Substitutions in a nanobody directed at head decoration protein

The target is head decoration protein: MAIKKNVVLASTGATAGYHVIGNVSIDVLSGTTVASINSYVSEETHKAGKQALQLSASIAVEGVPEENEGAVSYIHRRLIEAKPADDKPVAGQPTLYNALDRYMLAGGVIVA

The starting binder is a nanobody, numbered sequentially rather than by an antibody scheme: QVQLVESGGGMVQPGGSLRLSCAASGFDFIHGWLHWVRRAPGKGPEWVSTILASLNFISYADSVEGRFTISRDNAKNTLYLQMNSLKPEDTALYYCAKDKFRGDDRVPDYWGQGTQVTVSS

Structure prediction before any mutation:
Amino acid sequence: MAIKKNVVLASTGATAGYHVIGNVSIDVLSGTTVASINSYVSEETHKAGKQALQLSASIAVEGVPEENEGAVSYIHRRLIEAKPADDKPVAGQPTLYNALDRYMLAGGVIVA
Amino acid sequence: QVQLVESGGGMVQPGGSLRLSCAASGFDFIHGWLHWVRRAPGKGPEWVSTILASLNFISYADSVEGRFTISRDNAKNTLYLQMNSLKPEDTALYYCAKDKFRGDDRVPDYWGQGTQVTVSS
């Protein structure tokens, strides 16, 4: 299972099209799920054993899996969610969106 | 009740280093979202770095990545910010802050009083 979406990686300027979850961690007390993400040029480069363009990037989502929902299924569906319309910087408030890019994979396609 | 007390600020020359500390109490330290936020003269708050210790989640603003390091000592309930290669634009009042979850446009729920960092020749 992976996510297909063309993303220009800030670290290199290269485009990654195939994003694989490395691990999923859940903290029930904070209500948080964090995924590590390995980003490849394409599905083909991943299958061929080529190096990722970016390893172990972390994205945190607010929430934990629903009852009887697998953590892997949960994080895939949350990562592709559209960015909320009101998710923009407000003067005088801290903003993290460029540093964390919670919505890096928004609108992506989950593939088997 | 949540308390956050910053220390370690001071005056340094450009290229210098400082280590800030934040003594935290009144919550489960490793399960709290903790931040460093700074406020330069005449400006609004600017996010610097975030940690969620329980999941080893750490993130930095682009302007400080590679120069600043957030860390913690869980036994002492203390958050740190190691600041290297300091620049005049790093001059600010630095706050330790806590919220329930790091949201995209959320304002932290709890703030310390801040510690001043001044970078000048």
């Amino acid at each position: 299972m992976a996510i297909k979406k063309n993303v220009v990686l800030a670290s290199t300027g290269a485009t990654a099209g195939y994003h694989v979850i490395g691990n999923v961690s859940i903290d029930v007390l904070s209500g948080t799920t964090v995924a590590s993400i390995n980003s490849y040029v394409s599905e083909e480069t991943h299958k061929a054993g080529k190096q990722a363009l970016q390893l172990s990037a972390s994205i945190a989502v607010e929430g934990v899996p629903e009852e009887n929902e697998g953590a892997v299924s949960y994080i895939h569906r949350r990562l592709i969610e559209a960015k909320p319309a009101d998710d923009k910087p407000v003067a005088g408030q801290p903003t993290l969106y460029n540093a964390l890019d919670r919505y890096m994979l928004a609108g992506g396609v989950i593939v088997a | 009740q949540v308390q956050l007390v910053e220390s370690g600020g001071g005056m340094v020359q450009p290229g210098g280093s400082l280590r800030l500390s934040c003594a935290a109490s009144g919550f489960d330290f490793i399960h709290g979202w903790l931040h460093w936020v700074r406020r330069a003269p005449g400006k609004g708050p600017e996010w610097v770095s975030t940690i969620l210790a329980s999941l080893n989640f750490i993130s930095y603003a682009d302007s400080v990545e590679g120069r600043f390091t957030i860390s913690r000592d869980n036994a002492k309930n203390t958050l740190y910010l190691q600041m290297n290669s300091l620049k005049p634009e790093d001059t600010a009042l630095y706050y330790c802050a806590k919220d329930k979850f790091r949201g995209d446009d959320r304002v932290p729920d709890y703030w310390g009083q801040g510690t001043q960092v001044t970078v000048s020749s």

Every structure and binding outcome here is a computed prediction, with no measurement behind it.

Round 1 applies Leu55Asp/Lys100Phe to the starting design. Binder Leu55, in CDR2, lies against target strand residues Ser25, Ile26, Asp27, Thr32 and Val34, while binder Lys100 grazes target Ser30. The variant is predicted to bind far less avidly than the start, which remains the running best. No reliable binding geometry emerges. Burying a carboxylate beside target Asp27 is a plausible cost, although the substitutions are not tested separately.

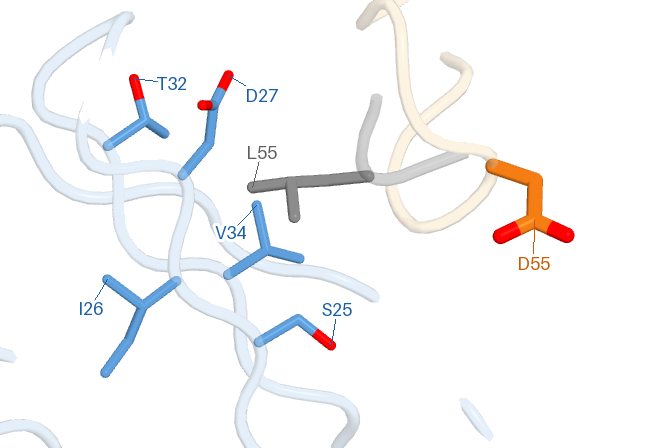
Leu55Asp overlaid on the earlier pose, with the old side chain gray, the new one orange, and target Ser25, Ile26, Asp27, Thr32 and Val34 blue. These views use one predicted model apiece and draw its polar contacts as dashes; the discussion ignores those that don't recur across predictions.

Round 2, Leu55Phe/Arg106Tyr, changes the same leucine and a CDR3 arginine that forms a salt bridge with target Glu62. The prediction is a regression from the running best. The binder cannot be placed with confidence, so the cause is uncertain, but a rigid ring may fit poorly where leucine sits.

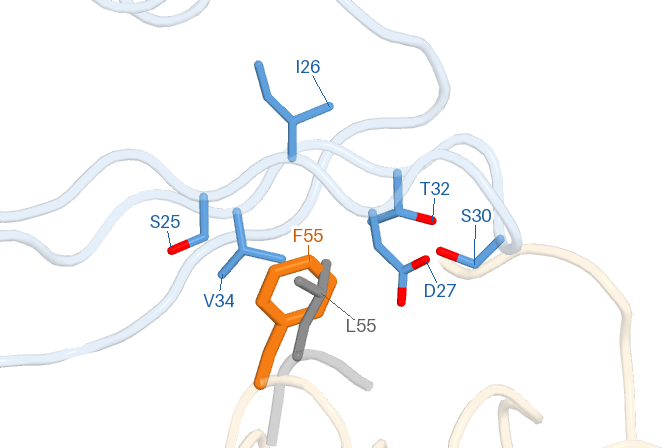
Leu55Phe with target Ser25, Asp27, Thr32 and Val34.

Round 3 is Trp33Asn/Asp105Ala. Binder Trp33 hydrogen-bonds to target Thr32 and covers Ala60, and binder Asp105 lies near the like-charged target Asp87. Relative to the running best, the pair weakens the modelled association. The new contacts are unresolved, but losing the broad indole surface probably outweighs any relief of charge repulsion.

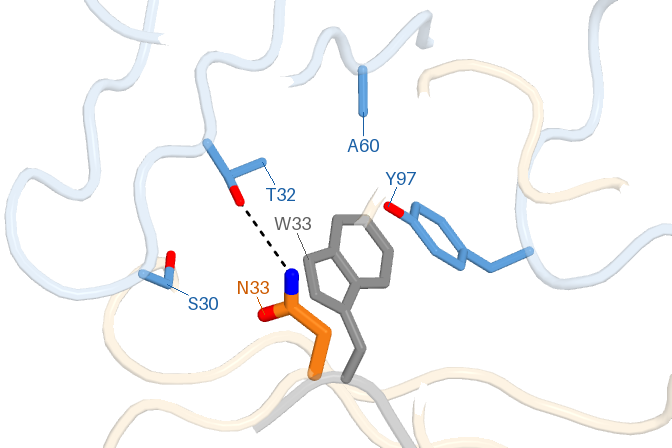
Trp33Asn with target Ser30, Thr32, Ala60 and Tyr97.

Round 4, Ser54His/Arg106His/Val107Ala, replaces residues that respectively hydrogen-bond to target Asp27, pair with Glu62 and rest against Gln93. If the binder acquires these substitutions, the complex is expected to be far less stable. No dependable pose results, and the loss may reflect several separate contacts being disturbed at once.

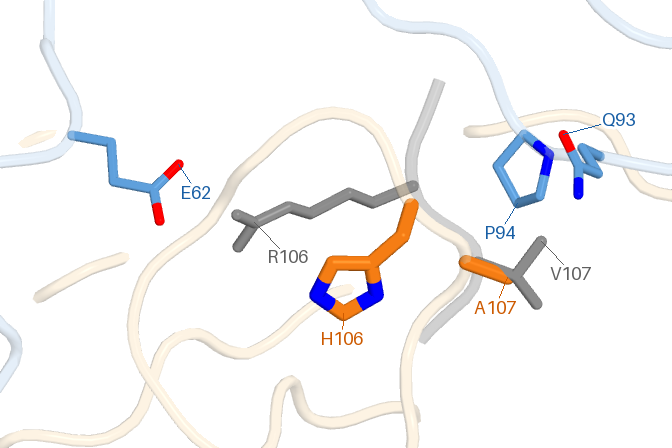
Arg106His/Val107Ala overlaid on the earlier pose, with target Glu62, Gln93 and Pro94.

Round 5 is His31Tyr/Lys100Thr/Asp104Gly. Binder His31 hydrogen-bonds to target Asp27 and touches Leu29, binder Lys100 is peripheral, and binder Asp104 lies near target Asp87. With these substitutions in place, the binder is predicted to underperform the running best. Its placement is uncertain, though the longer tyrosine may be unable to reproduce histidine's hydrogen bond.

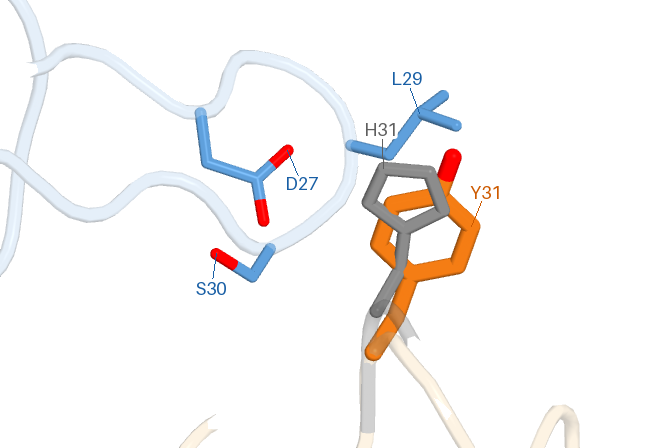
His31Tyr with target Asp27, Leu29 and Ser30.

Round 6 applies Phe101Trp/Asp105Arg/Arg106Leu, still to the starting design. Binder Phe101 and Arg106 both meet target Glu62, and binder Asp105 is close to target Asp87. Predicted affinity improves, and the variant becomes the running best. In a shifted pose, Trp101 lies against target Ala60, Asn98 and Leu100, and Arg105 against target Thr95 and Tyr97. Leu106 contacts target Leu96 and Asn98, with a main-chain hydrogen bond to the former. Added nonpolar contact and reduced repulsion probably more than repay the lost salt bridge, but no single substitution can be credited.

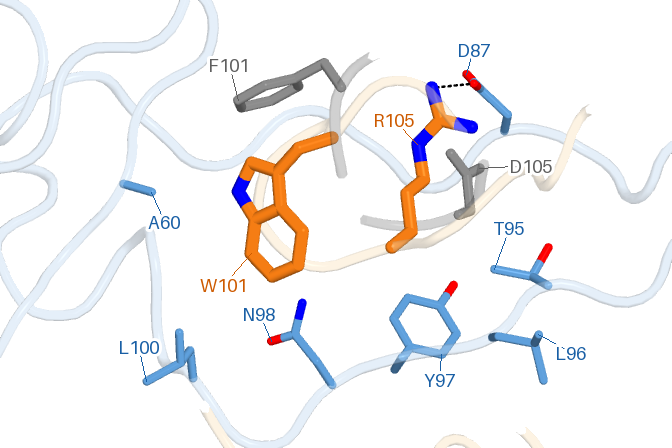
Phe101Trp/Asp105Arg with target Ala60, Asp87, Thr95, Tyr97, Asn98 and Leu100.

Round 7 is Leu52Val/Leu55Val/Arg102Ile. Binder Leu52 touches target Thr32, Leu55 occupies its strand patch, and binder Arg102 just reaches target Glu62. The variant is expected to bind far less avidly than the running best. The pose moves, Val52 and Ile102 have no lasting contacts, and Val55 retains only target Ser25 and Asp27. Binder His31 and Trp33 also lose their hydrogen bonds, suggesting that valine is too short to keep this face seated.

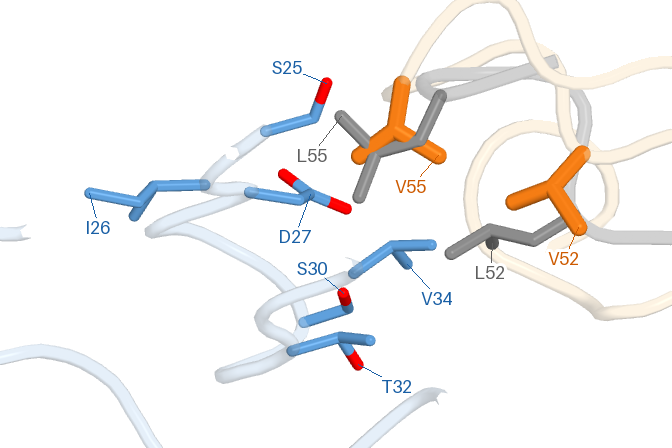
Leu52Val/Leu55Val with target Ser25, Asp27, Thr32 and Val34.

Round 8 is Gly32Ser/Pro108Ile. Binder Gly32 has no persistent partner, and Pro108 only brushes target Leu96. The computed result is an improvement, and both substitutions join the running best. Ser32 still has no steady contact, whereas Ile108 lies against target Pro94 and hydrogen-bonds through its backbone to target Gln93. Replacing proline frees a backbone NH, which could explain the gain, though an indirect effect of Ser32 is possible.

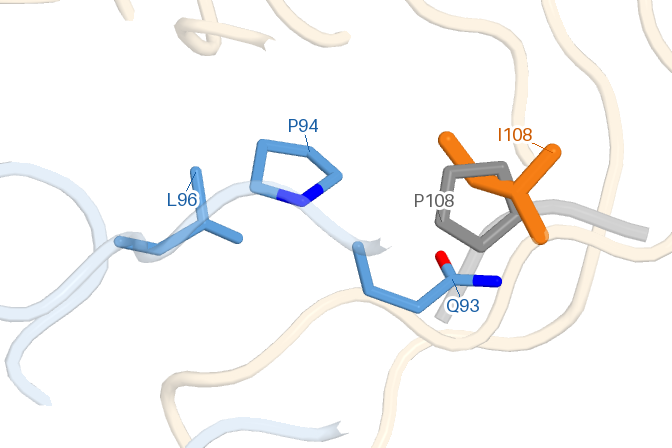
Pro108Ile with target Gln93, Pro94 and Leu96.

Round 9 is Leu52Asp/Ser59Arg. Binder Leu52 rests on target Thr32, and Ser59 hydrogen-bonds to the backbone of target Ala99. Relative to the running best, the pair greatly weakens the predicted association. No trustworthy pose is obtained. Either charged group might have to shed water without finding a compensating partner.

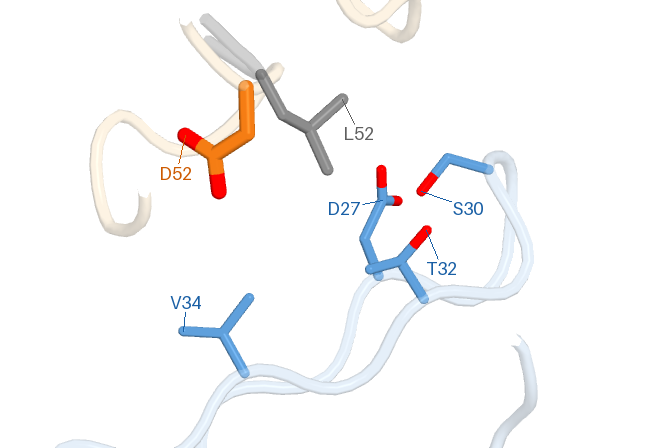
Leu52Asp overlaid on the earlier pose, with target Asp27, Ser30, Thr32 and Val34.

Round 10, Leu52Asn/Trp101Ile, changes that leucine and the tryptophan now touching target Ala60, Val61 and Leu100. The complex is expected to be about as stable as before, and the running best is retained. As the pose shifts, Asn52 hydrogen-bonds to target Asp27, binder His31 loses that partner, and Ile101 meets target Thr32 and Glu62. One set of contacts seems to be traded for another of similar worth.

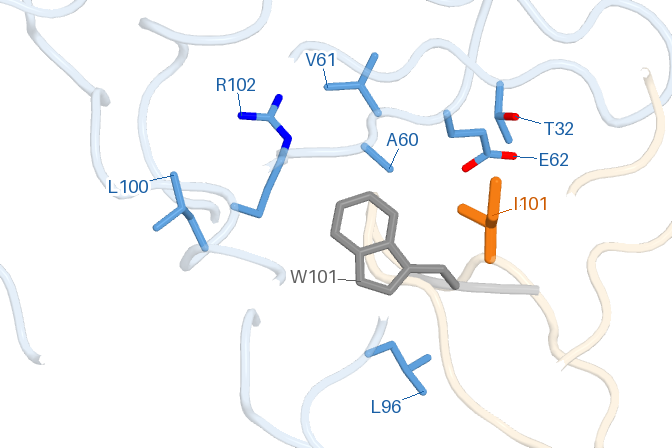
Trp101Ile with target Thr32, Ala60, Val61, Glu62 and Leu100.

Round 11 is Thr50Trp/Phe57Ile/Trp101Asp. Binder Thr50 has no stable contact, Phe57 spans target Val34, Ser58, Ala60 and Leu100, and Trp101 adjoins it over target Ala60. With these substitutions, the modelled binder falls far short of the running best. Its geometry is unresolved, but removing aromatic cover and placing a charge over a largely nonpolar patch are likely penalties, and Trp50 may add crowding.

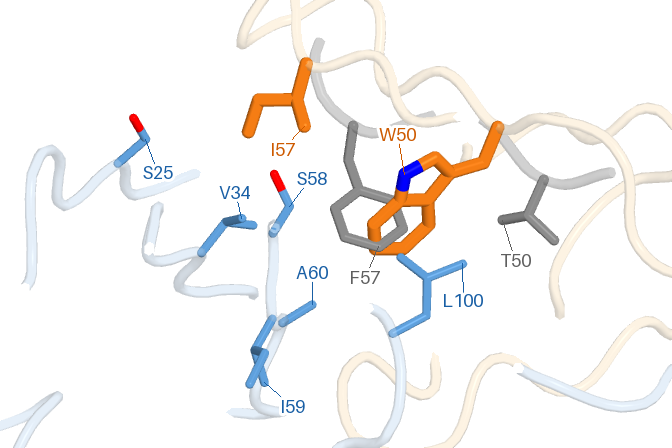
Thr50Trp/Phe57Ile with target Val34, Ser58, Ala60 and Leu100.

Round 12, Leu55Lys/Lys100Arg, alters the leucine beside target Ile26 and Val34 and a lysine with no regular partner. Predicted affinity is severely compromised, and no convincing pose appears. Since the exchange at binder position 100 is conservative, Lys55 is the likelier cause. Together with round 1, this suggests that the site disfavors either charge, despite the nearby target Asp27.

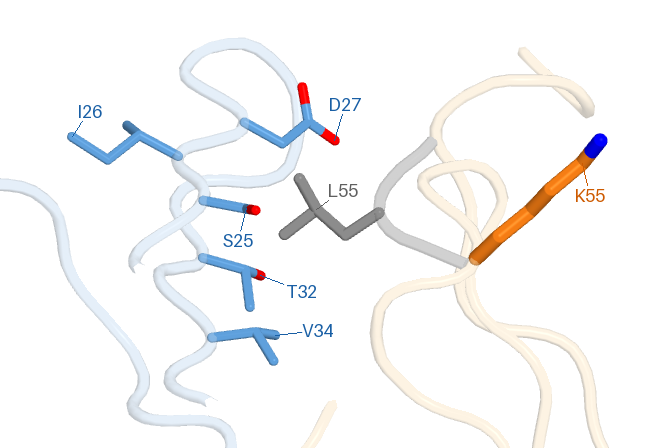
Leu55Lys overlaid on the earlier pose, with target Ile26, Asp27 and Val34.

Round 13 is Leu55Thr/Gly103Tyr/Ile108Val. Besides that leucine, it changes a glycine without steady contacts and the isoleucine at target Gln93 and Pro94. The variant is predicted to bind less avidly than the running best. Thr55 reaches only target Ser25 and Val34, and Val108 keeps its backbone hydrogen bond but leaves target Pro94. Binder Tyr103 gains contact with target Ala60, Val61 and Arg102, apparently too little to offset the shorter side chains.

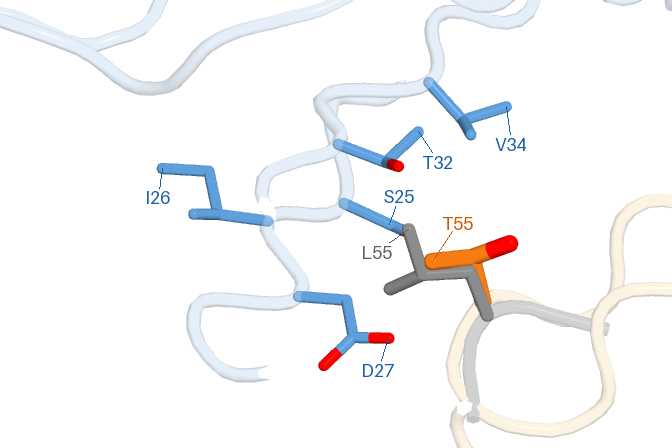
Leu55Thr with target Ser25, Ile26, Asp27, Thr32 and Val34.

Round 14 is Ser54Arg/Leu106Asp. Binder Ser54 hydrogen-bonds to target Asp27, and Leu106 leans on target Leu96. The prediction is a large regression from the running best. No contacts can be assigned reliably, but aspartate is a poor partner for leucine, and arginine may be too bulky for the serine's place.

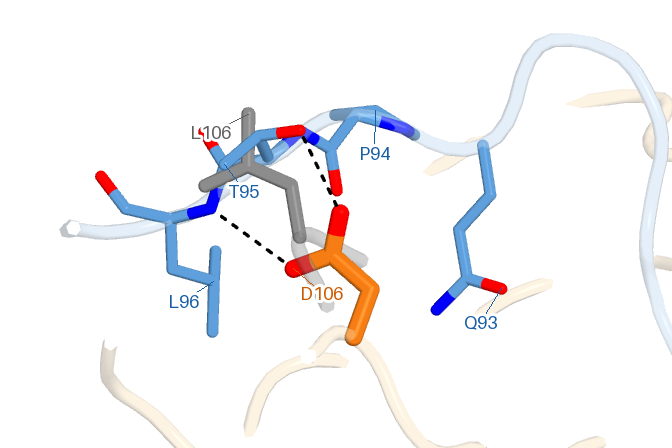
Leu106Asp with target Gln93, Pro94, Thr95 and Leu96.

Round 15 is Asp99Ser/Arg105Asn. Binder Asp99 makes no consistent contact, while Arg105 forms a salt bridge with target Asp87 and a hydrogen bond to the backbone of target Lys88. The pair strengthens the modelled association and is carried into the running best. Asn105 hydrogen-bonds to target Asp87, and Ser99 skims target Leu96. Binder His35 now meets Leu96 too, and binder Trp47 and Thr50 meet target Tyr97. Removing the charge at binder position 99 may let this target loop settle closer, although neither substitution is isolated.

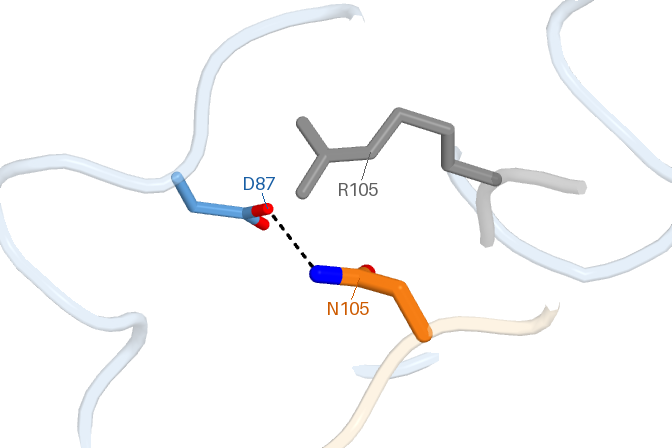
Arg105Asn with target Asp87, the old binder overlaid on the new pose.

Round 16, Leu52Asn/Val107Gln, replaces residues touching target Thr32 and Gln93, respectively. If the binder acquires both, the complex is expected to be less stable. Gln107 keeps target Gln93 and adds Val90. Asn52 again takes target Asp27 from binder His31, and binder Trp33 rearranges. A similar exchange accompanies a neutral result in round 10, so the contacts do not clearly explain this loss.

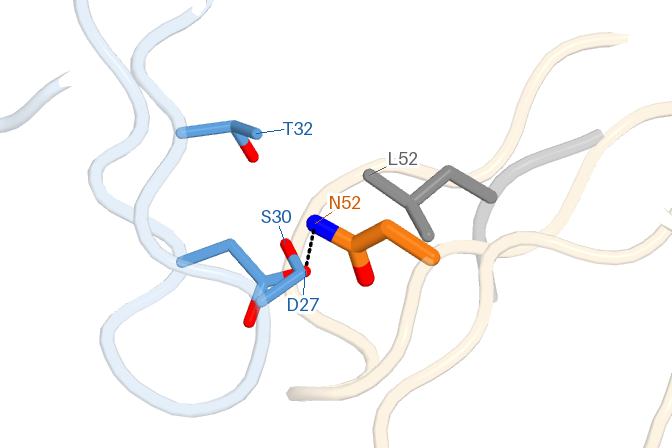
Leu52Asn with target Asp27, Ser30 and Thr32.

Round 17 is Phe57Ile/Trp101Arg/Ile108Leu. Binder Phe57 touches target Val34, Ser58 and Tyr97; Trp101 hydrogen-bonds to target Thr32 and covers Ala60 through Glu62; and Ile108 engages target Gln93, Pro94 and Leu96. With these substitutions in place, the binder is predicted to underperform the running best by a wide margin. Ile57 retains only target Val34, Arg101 only target Glu62, and Leu108 loses target Leu96. As in round 11, the loss of aromatic surface is a probable cause.

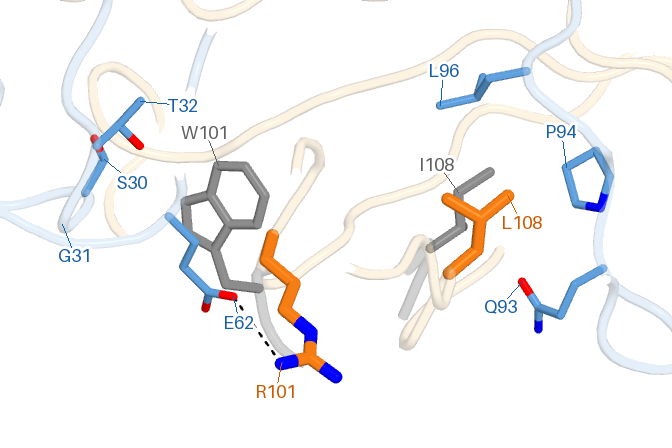
Trp101Arg/Ile108Leu with target Thr32, Glu62, Gln93, Pro94 and Leu96.

The best design overall is that of round 15, which carries Gly32Ser/Asp99Ser/Phe101Trp/Asp105Asn/Arg106Leu/Pro108Ile. Its interface is confidently modelled, and it is predicted to bind far better than the start.

Its sequence is: QVQLVESGGGMVQPGGSLRLSCAASGFDFIHSWLHWVRRAPGKGPEWVSTILASLNFISYADSVEGRFTISRDNAKNTLYLQMNSLKPEDTALYYCAKSKWRGDNLVIDYWGQGTQVTVSS

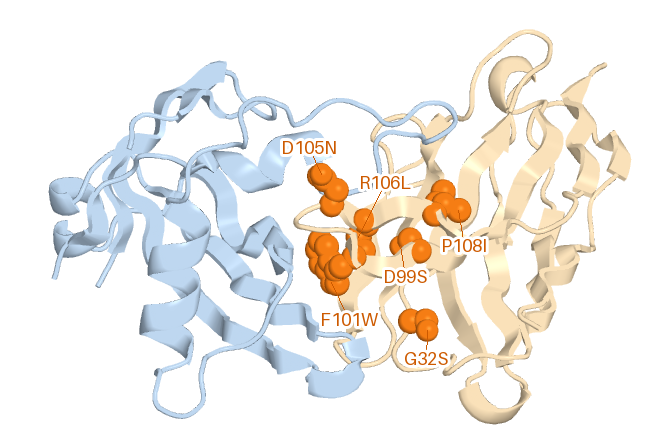
The final complex, with the target pale blue, the binder pale orange, and side chains that differ from the start as orange spheres.

The predictions favor a binder that covers the target's strands with nonpolar side chains edged by hydrogen bonds. Leucine suits binder positions 52 and 55, and aromatic rings suit 33, 57 and 101, around target Thr32, Val34 and Ala60, although Ile101 is tolerated alongside Asn52. Binder His31 and Ser54 supply hydrogen bonds to target Asp27.

They also favor enclosing the target loop from Gln93 to Tyr97 with binder Leu106, Val107 and Ile108, supported by framework Val37, Pro45, Trp47 and Trp111. Position 108 does best with a backbone free to hydrogen-bond and a side chain that reaches target Pro94 and Leu96. Small neutral polar residues suit binder positions 99 and 105, and the salt bridges made from 105 and 106 appear dispensable.

The predictions disfavor charge at binder positions 52, 55 and 101, aspartate at 106, bulky residues at 54, shorter or aromatic side chains at 55, and loss of the rings at 33 and 57. Because every round combines substitutions, each of these preferences remains an inference.